Engineer: A loop tryptophan stands out at this site on the target, a UBP-type domain-containing protein. The target sequence is: MTSDTGIDPTVPPSGTGCVECDAADGWWFHLRRCASCGHVGCCDSSPGQHATGHYRSTGHPVVQSFEPGEEWYWDYATSEVRESGPELAPPGSHPADQPSPGPAGRVPADWASTLHR

The starting nanobody is: EVQLVESGGGVVQPGGSLRLSCAASGFTFSSHRMSWVRQAPGKGPEWVSRIYSSGGSTYYADSVKGRFTISRDNSKNTLYLQMNSLRPEDTALYYCARWDPLSSLYVSSSQGTLVTVSS

Here is the predicted structure of the unmutated complex.
Amino acid sequence: MTSDTGIDPTVPPSGTGCVECDAADGWWFHLRRCASCGHVGCCDSSPGQHATGHYRSTGHPVVQSFEPGEEWYWDYATSEVRESGPELAPPGSHPADQPSPGPAGRVPADWASTLHR
Amino acid sequence: EVQLVESGGGVVQPGGSLRLSCAASGFTFSSHRMSWVRQAPGKGPEWVSRIYSSGGSTYYADSVKGRFTISRDNSKNTLYLQMNSLRPEDTALYYCARWDPLSSLYVSSSQGTLVTVSS
């Protein structure tokens, strides 16, 4: 494999929701996909901040937005956004009809006031 | 430490012009989307304009479209808002904001720069 450090474009995402949130019946605002191993985790404004937790535990530095219509990458090691990059194994996002925040049925009514800033 | 410092506000008559600046530090400015947000007295925040990292894509609220122009100079780490044909309803504190990909939220300074449009 001769890809960029921290990107393996052949690895599919782990699923359509945040791995840790699904295990704990939690909820997320937006989702990120680890570009190395496909781990799907929740963003930093989410209660669990699981994408950042994944970076801290694995050292995998690059995530791609897992939101429909978004193709940008974040590099934790350099603190930089890349507006484009290599195409990763499908699917490129969670389904368009999956709500954000999500998943349906676990999002509290006051979610917007409880986001981490 | 991430810092955003707005300047260029002031008092101007209707129909006048002002140019706001936002000096950015503590992050790689050229790789981040930026925005202007304003808050009129007694009202909630209102999004004004957004610009992507390269400066090639710009977006405006309908209320300012055609009168305001967002721009950036990545070599100077500075965001701008050119405001023409100002109206009394443009009176507000203006904040620049950085899009934070980690949170999926725009994050602004707490200071802002005051624009007052009155005769």

Analyst: Every structure and outcome here is computed, with no measurement behind it. Numbering runs sequentially along each chain and follows no antibody scheme. That tryptophan is target Trp72, and binder Trp99 rests against it. Binder residues 101 to 105, in the CDR3 loop, supply most of the starting contacts, while Arg33 in CDR1 and Ser53 in CDR2 reach target Glu83.

Engineer: Would a variant with p.Pro101Ala and p.Ser103Tyr bind better or worse than this parent sequence?

Analyst: Far worse, by prediction. Binder Pro101 normally lies against target Trp72 and Trp74, and Ser103 makes a backbone hydrogen bond to target Ser45. The variant has no reliable placement, and the effects of the two substitutions cannot be separated.

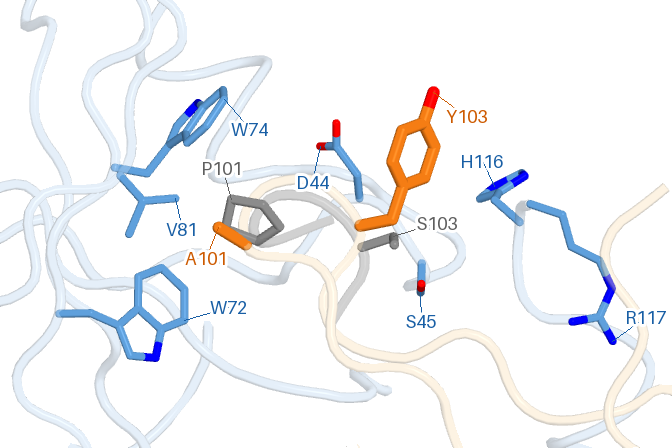
The p.Pro101Ala and p.Ser103Tyr substitutions, with old side chains gray, new ones orange, and target residues including Ser45, Trp72 and Trp74 blue. Each close-up shows one of several predicted models, with close polar atoms joined by dashes; the text follows the consensus of the predictions, so the two can differ.

Engineer: How does binding shift, if at all, with p.Leu102Arg and p.Ser103Asp?

Analyst: Predicted binding shifts sharply downward. Binder Leu102 pairs its backbone with that of target Asp44 and nestles against Trp74 and Tyr76. No dependable complex emerges for the variant. Charges may suit this partly aromatic surface poorly, though either substitution could be responsible.

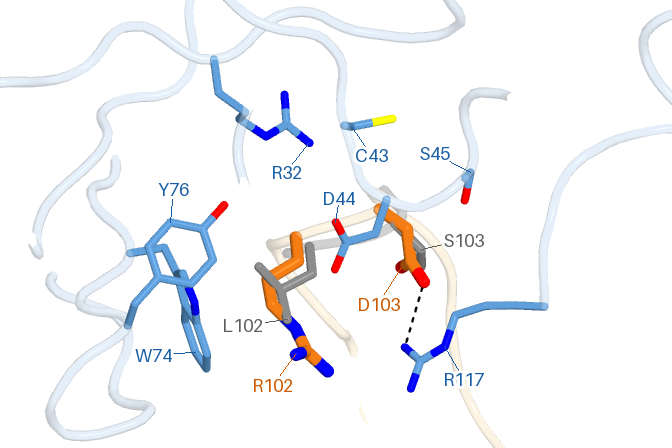
The p.Leu102Arg and p.Ser103Asp substitutions with target Asp44, Ser45, Trp74 and Tyr76.

Engineer: What's the binding outcome of p.Ser104Pro?

Analyst: A large predicted reduction. Binder Ser104 touches target Phe29 and His30 and hydrogen-bonds to His30 and Arg32. Proline has neither a hydroxyl nor a backbone NH, and it restricts the loop, which may explain why the variant finds no convincing fit.

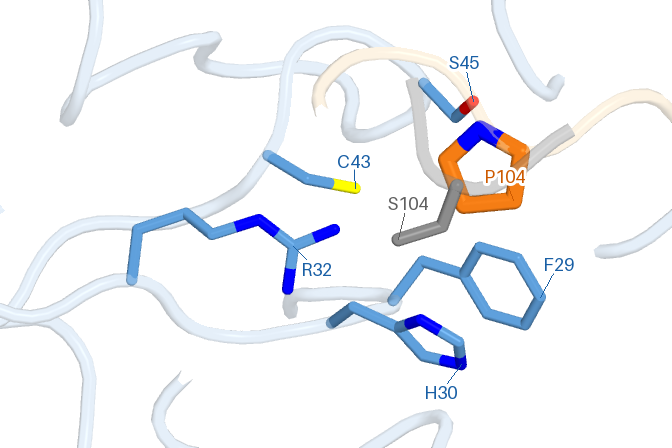
The p.Ser104Pro substitution with target Phe29, His30 and Arg32.

Engineer: Would p.Pro101Tyr with p.Leu102His bind better or worse than the parent sequence?

Analyst: Much worse, as modelled. Both original binder residues touch target Trp74, and their replacements leave the binding arrangement uncertain. Two bulky, more polar rings may fit badly there, but neither can be singled out.

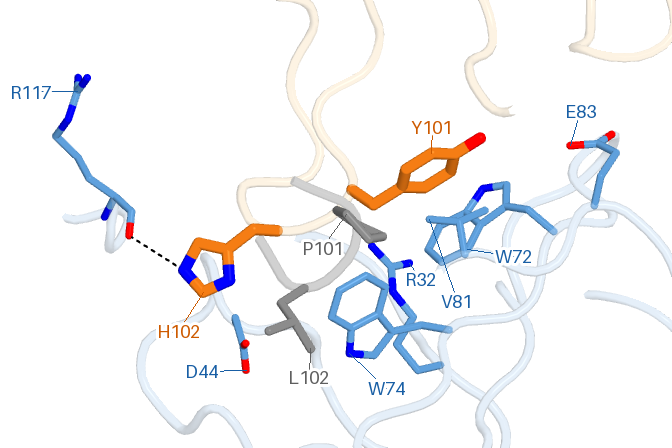
The p.Pro101Tyr and p.Leu102His substitutions with target Asp44, Trp72 and Trp74.

Engineer: Does binding shift with p.Pro101Val alone?

Analyst: It shifts far downward in the prediction. The binder's proline touches both target tryptophans and makes a backbone hydrogen bond to target Arg32, whereas valine yields no trustworthy arrangement. Valine is also nonpolar, so its branching next to the backbone may be the difficulty.

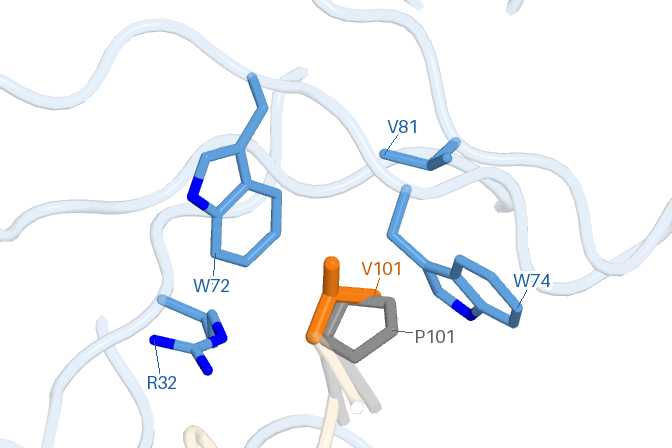
The p.Pro101Val substitution with target Arg32, Trp72 and Trp74.

Engineer: What's the outcome of p.Leu105Glu?

Analyst: A large reduction in expected binding, so the starting design remains the parent sequence. Binder Leu105 leans on target Ser45 and Arg117. Glutamate could in principle pair with that arginine, but the variant cannot be placed with confidence. Losing nonpolar contact is a plausible cause.

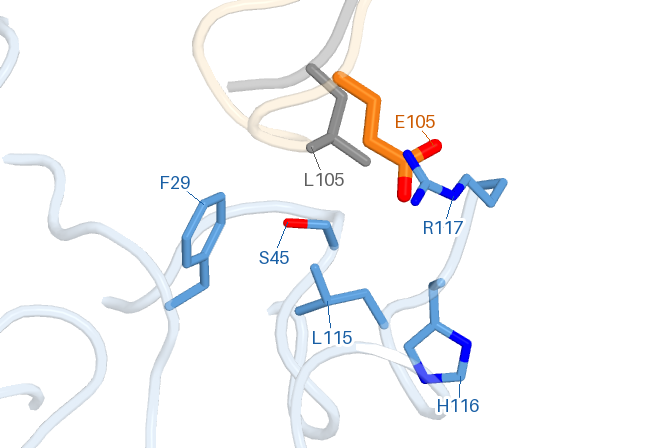
The p.Leu105Glu variant laid onto the parent's pose, with target Phe29, Ser45 and Arg117.

Engineer: Would p.Arg33Phe bind better or worse?

Analyst: Better, by prediction, and it becomes the parent sequence. Binder Arg33 gives up a salt bridge to target Glu83, and phenylalanine settles against target Trp72 and Val81. Binder Tyr52 also gains contact with Trp72 and Glu83, and Ser53 adds a backbone hydrogen bond to Glu83. Covering the nonpolar patch appears to be worth more than the charge pair.

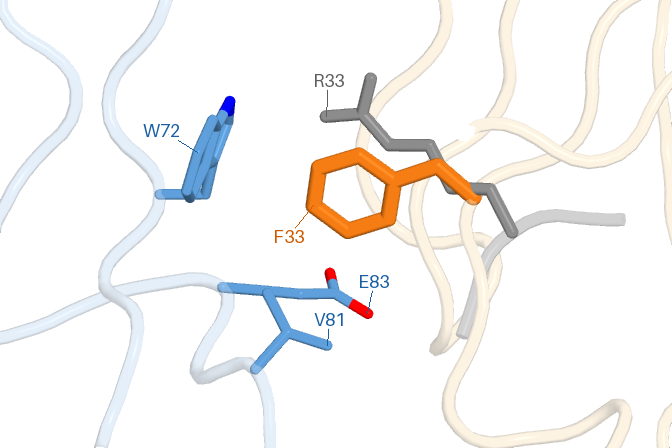
The p.Arg33Phe substitution with target Trp72, Val81 and Glu83.

Engineer: How does binding shift, if at all, with p.Phe33Met?

Analyst: It doesn't shift appreciably in the model, so the binder keeps Phe33. Methionine touches the same target residues, Trp72 and Val81, suggesting that nonpolar bulk matters more here than an aromatic ring.

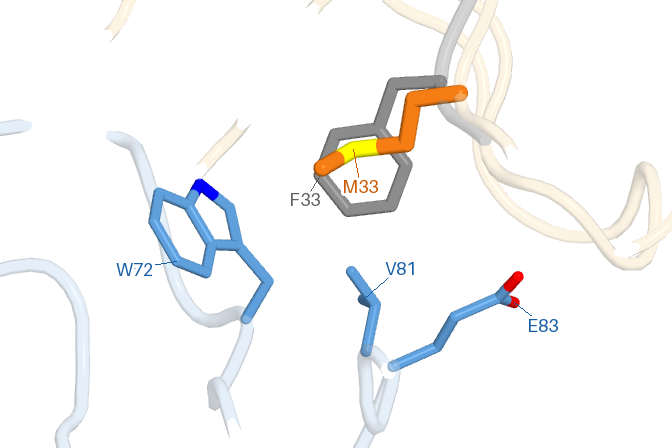
The p.Phe33Met substitution with target Trp72, Val81 and Glu83.

Engineer: What's the outcome of p.Tyr52Ser together with p.Ser103Thr?

Analyst: A large predicted improvement, and both carry forward. Where binder Tyr52 rests on target Trp72 and Glu83, the smaller serine hydrogen-bonds to Glu83. Binder Thr103 keeps the backbone bond to target Ser45 and adds contact with Asp44. Elsewhere, binder Tyr59 reaches target Glu70, while binder Ser53 loses a hydrogen bond to Glu83. A better-placed hydroxyl and an extra methyl group may both help, but their shares are unknown.

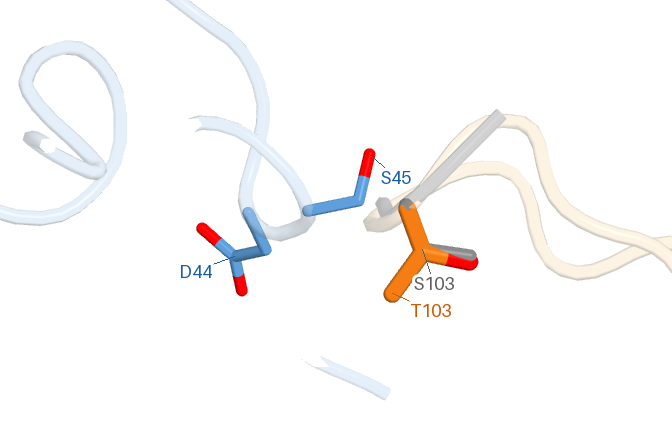
The p.Ser103Thr substitution with target Asp44 and Ser45.

Engineer: Would p.Pro101Leu bind better or worse than this new parent sequence?

Analyst: Neither; predicted binding is about the same, and the binder retains Pro101. Leucine preserves the backbone bond to target Arg32 and the contacts with Trp72 and Trp74. It also reaches target Val81, but binder Leu102 loses touch with target Tyr76, so gain and loss may cancel.

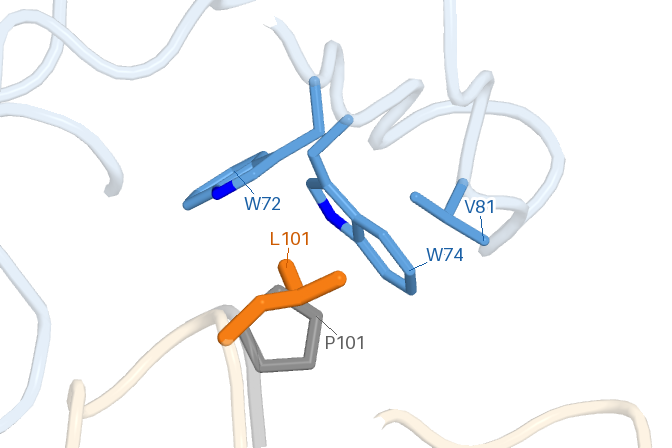
The p.Pro101Leu substitution with target Trp72, Trp74 and Val81.

Engineer: Is there a shift with p.Leu105Tyr?

Analyst: Computed binding holds about level, so binder Leu105 stays. In this parent it touches target Phe29 and Ser45, whereas tyrosine lies against target Arg117 and hydrogen-bonds to it. One set of contacts seems to compensate for the other.

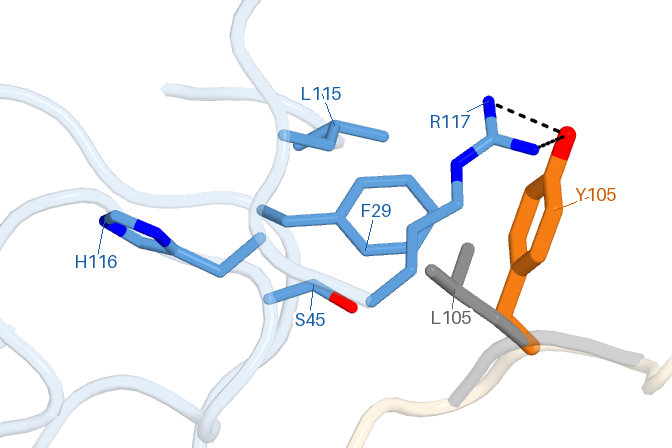
The p.Leu105Tyr substitution with target Phe29, Ser45 and Arg117.

Engineer: What's the outcome of p.Leu102His by itself?

Analyst: A large reduction in predicted binding. Histidine still touches target Asp44, Trp74 and Tyr76, and it forms hydrogen bonds to Asp44 and Trp74 plus a backbone bond to Arg32. However, leucine's backbone-to-backbone bond with Asp44 disappears. The new polar contacts probably fail to repay that loss and the cost of burying a polar ring.

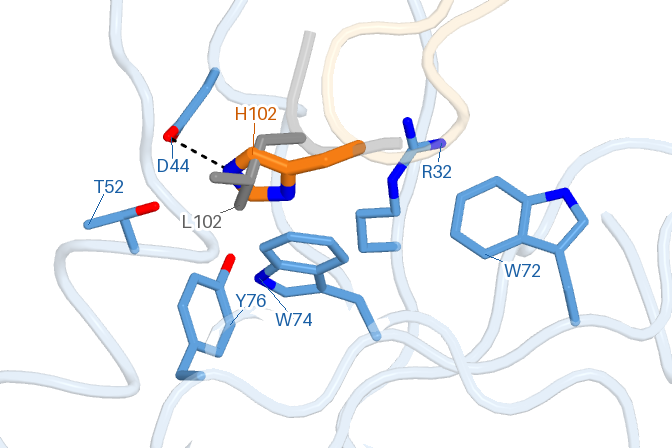
The p.Leu102His substitution with target Arg32, Asp44, Trp74 and Tyr76.

Engineer: Would p.Ser52Asn bind better or worse?

Analyst: Worse than the parent sequence, as modelled. Asparagine stays in contact with target Glu83 but loses the hydrogen bond that binder Ser52 makes. An amide can also donate hydrogen bonds, so the short hydroxyl's geometry seems to matter.

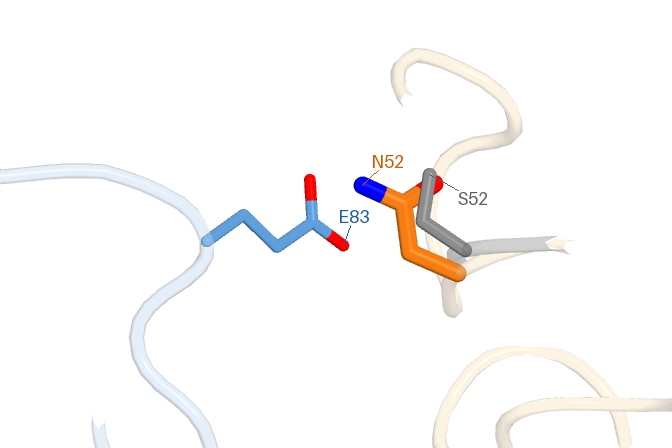
The p.Ser52Asn substitution with target Glu83.

Engineer: How does binding shift, if at all, with p.Val107Tyr?

Analyst: It shifts upward in the prediction, and the substitution joins the parent sequence. Binder Val107, late in CDR3, has no consistent target contact, while tyrosine reaches target Arg117. Aromatic rings often lie favorably against arginine, which may account for the gain.

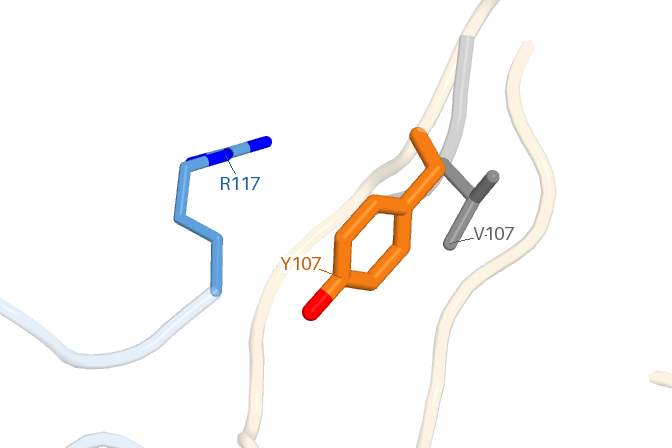
The p.Val107Tyr substitution with target Arg117.

Engineer: What's the binding outcome of p.Ser54His?

Analyst: A predicted reduction. Binder Ser54, in CDR2, holds target Glu83 through both backbone and side-chain hydrogen bonds. Histidine keeps the backbone bond but otherwise only rests against the glutamate, so the missing hydroxyl bond is the likely cost.

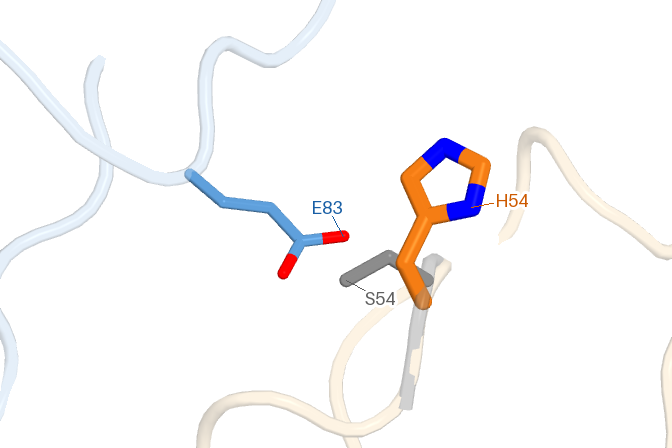
The p.Ser54His substitution with target Glu83.

Engineer: Would p.Phe33Arg bind better or worse than the current parent sequence?

Analyst: Far worse, by prediction. Binder Phe33 now covers target Trp72, Val81 and Glu83, while arginine only grazes Trp72 and does not recover its earlier salt bridge. Binder Ser52 loses its hold on Glu83, and binder Arg50 loses a salt bridge to target Glu70. New hydrogen bonds from binder Ser31 to target Val81 and binder Ser53 to Glu83 apparently cannot compensate. Phenylalanine may therefore support the contacts around it too.

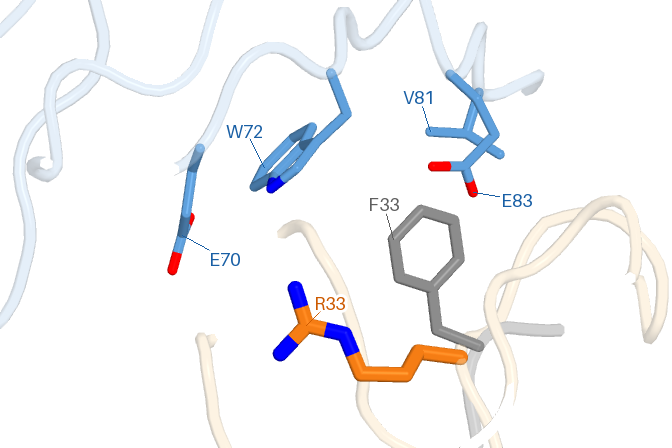
The p.Phe33Arg substitution with target Glu70, Trp72, Val81 and Glu83.

Engineer: Does binding shift with p.Gly56Ser?

Analyst: No real shift is predicted, and the binder keeps Gly56. Glycine scarcely reaches target Glu83, whereas serine hydrogen-bonds to it. The contacts don't explain why that brings no benefit, though the glutamate already has several partners.

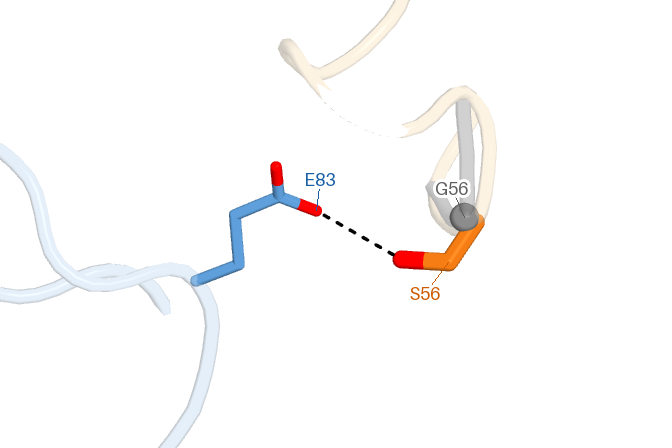
The p.Gly56Ser substitution with target Glu83.

Engineer: What's the outcome of p.Leu105Ser?

Analyst: A reduction in expected binding. Binder Leu105 here spans target Phe29, Ser45 and Arg117, while serine offers only a hydrogen bond to Ser45. Taken with the glutamate and tyrosine variants, this suggests the position needs a sizeable, uncharged side chain.

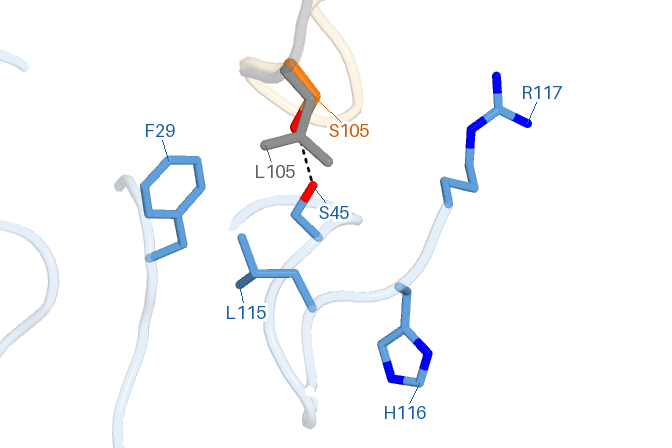
The p.Leu105Ser substitution with target Phe29, Ser45 and Arg117.

Engineer: Which design comes out best overall?

Analyst: The one carrying p.Arg33Phe, p.Tyr52Ser, p.Ser103Thr and p.Val107Tyr. It is predicted to bind far better than the start, and its interface is modelled with confidence. Its sequence is: EVQLVESGGGVVQPGGSLRLSCAASGFTFSSHFMSWVRQAPGKGPEWVSRISSSGGSTYYADSVKGRFTISRDNSKNTLYLQMNSLRPEDTALYYCARWDPLTSLYYSSSQGTLVTVSS

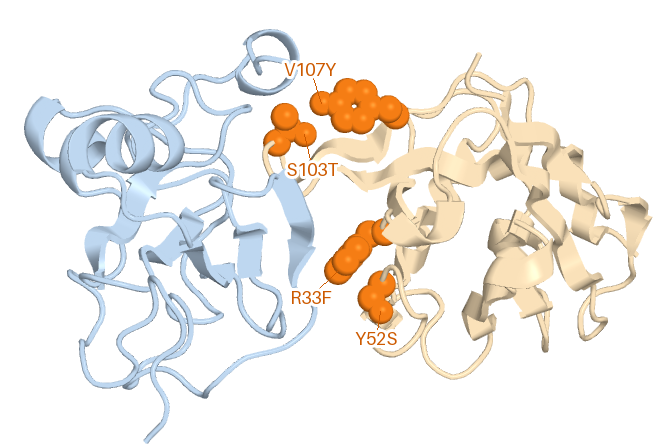
The whole final complex, with the target pale blue, the binder pale orange, and side chains that differ from the start as orange spheres.

Engineer: What does this target want from a binder?

Analyst: The predictions favor a CDR3 that combines backbone hydrogen bonds with nonpolar contact. That means proline or leucine at binder position 101 against target Trp72 and Trp74, and leucine at 102 against target Asp44, Trp74 and Tyr76. Threonine fits at 103, although its benefit is never isolated, and serine at 104 bonds to target His30 and Arg32. Leucine or tyrosine serves at 105, and tyrosine at 107 adds contact with target Arg117.

Outside that loop, they favor phenylalanine or methionine at binder position 33, over target Trp72 and Val81, and small hydroxyl side chains at 52 and 54 around target Glu83. They disfavor arginine at 33, asparagine at 52, histidine at 54 or 102, and serine at 105, along with valine at 101, proline at 104 and glutamate at 105 in the starting design. Above all, they argue against trading the nonpolar side chains at 33, 102 and 105 for charged or strongly polar ones, even when a new hydrogen bond comes with the exchange.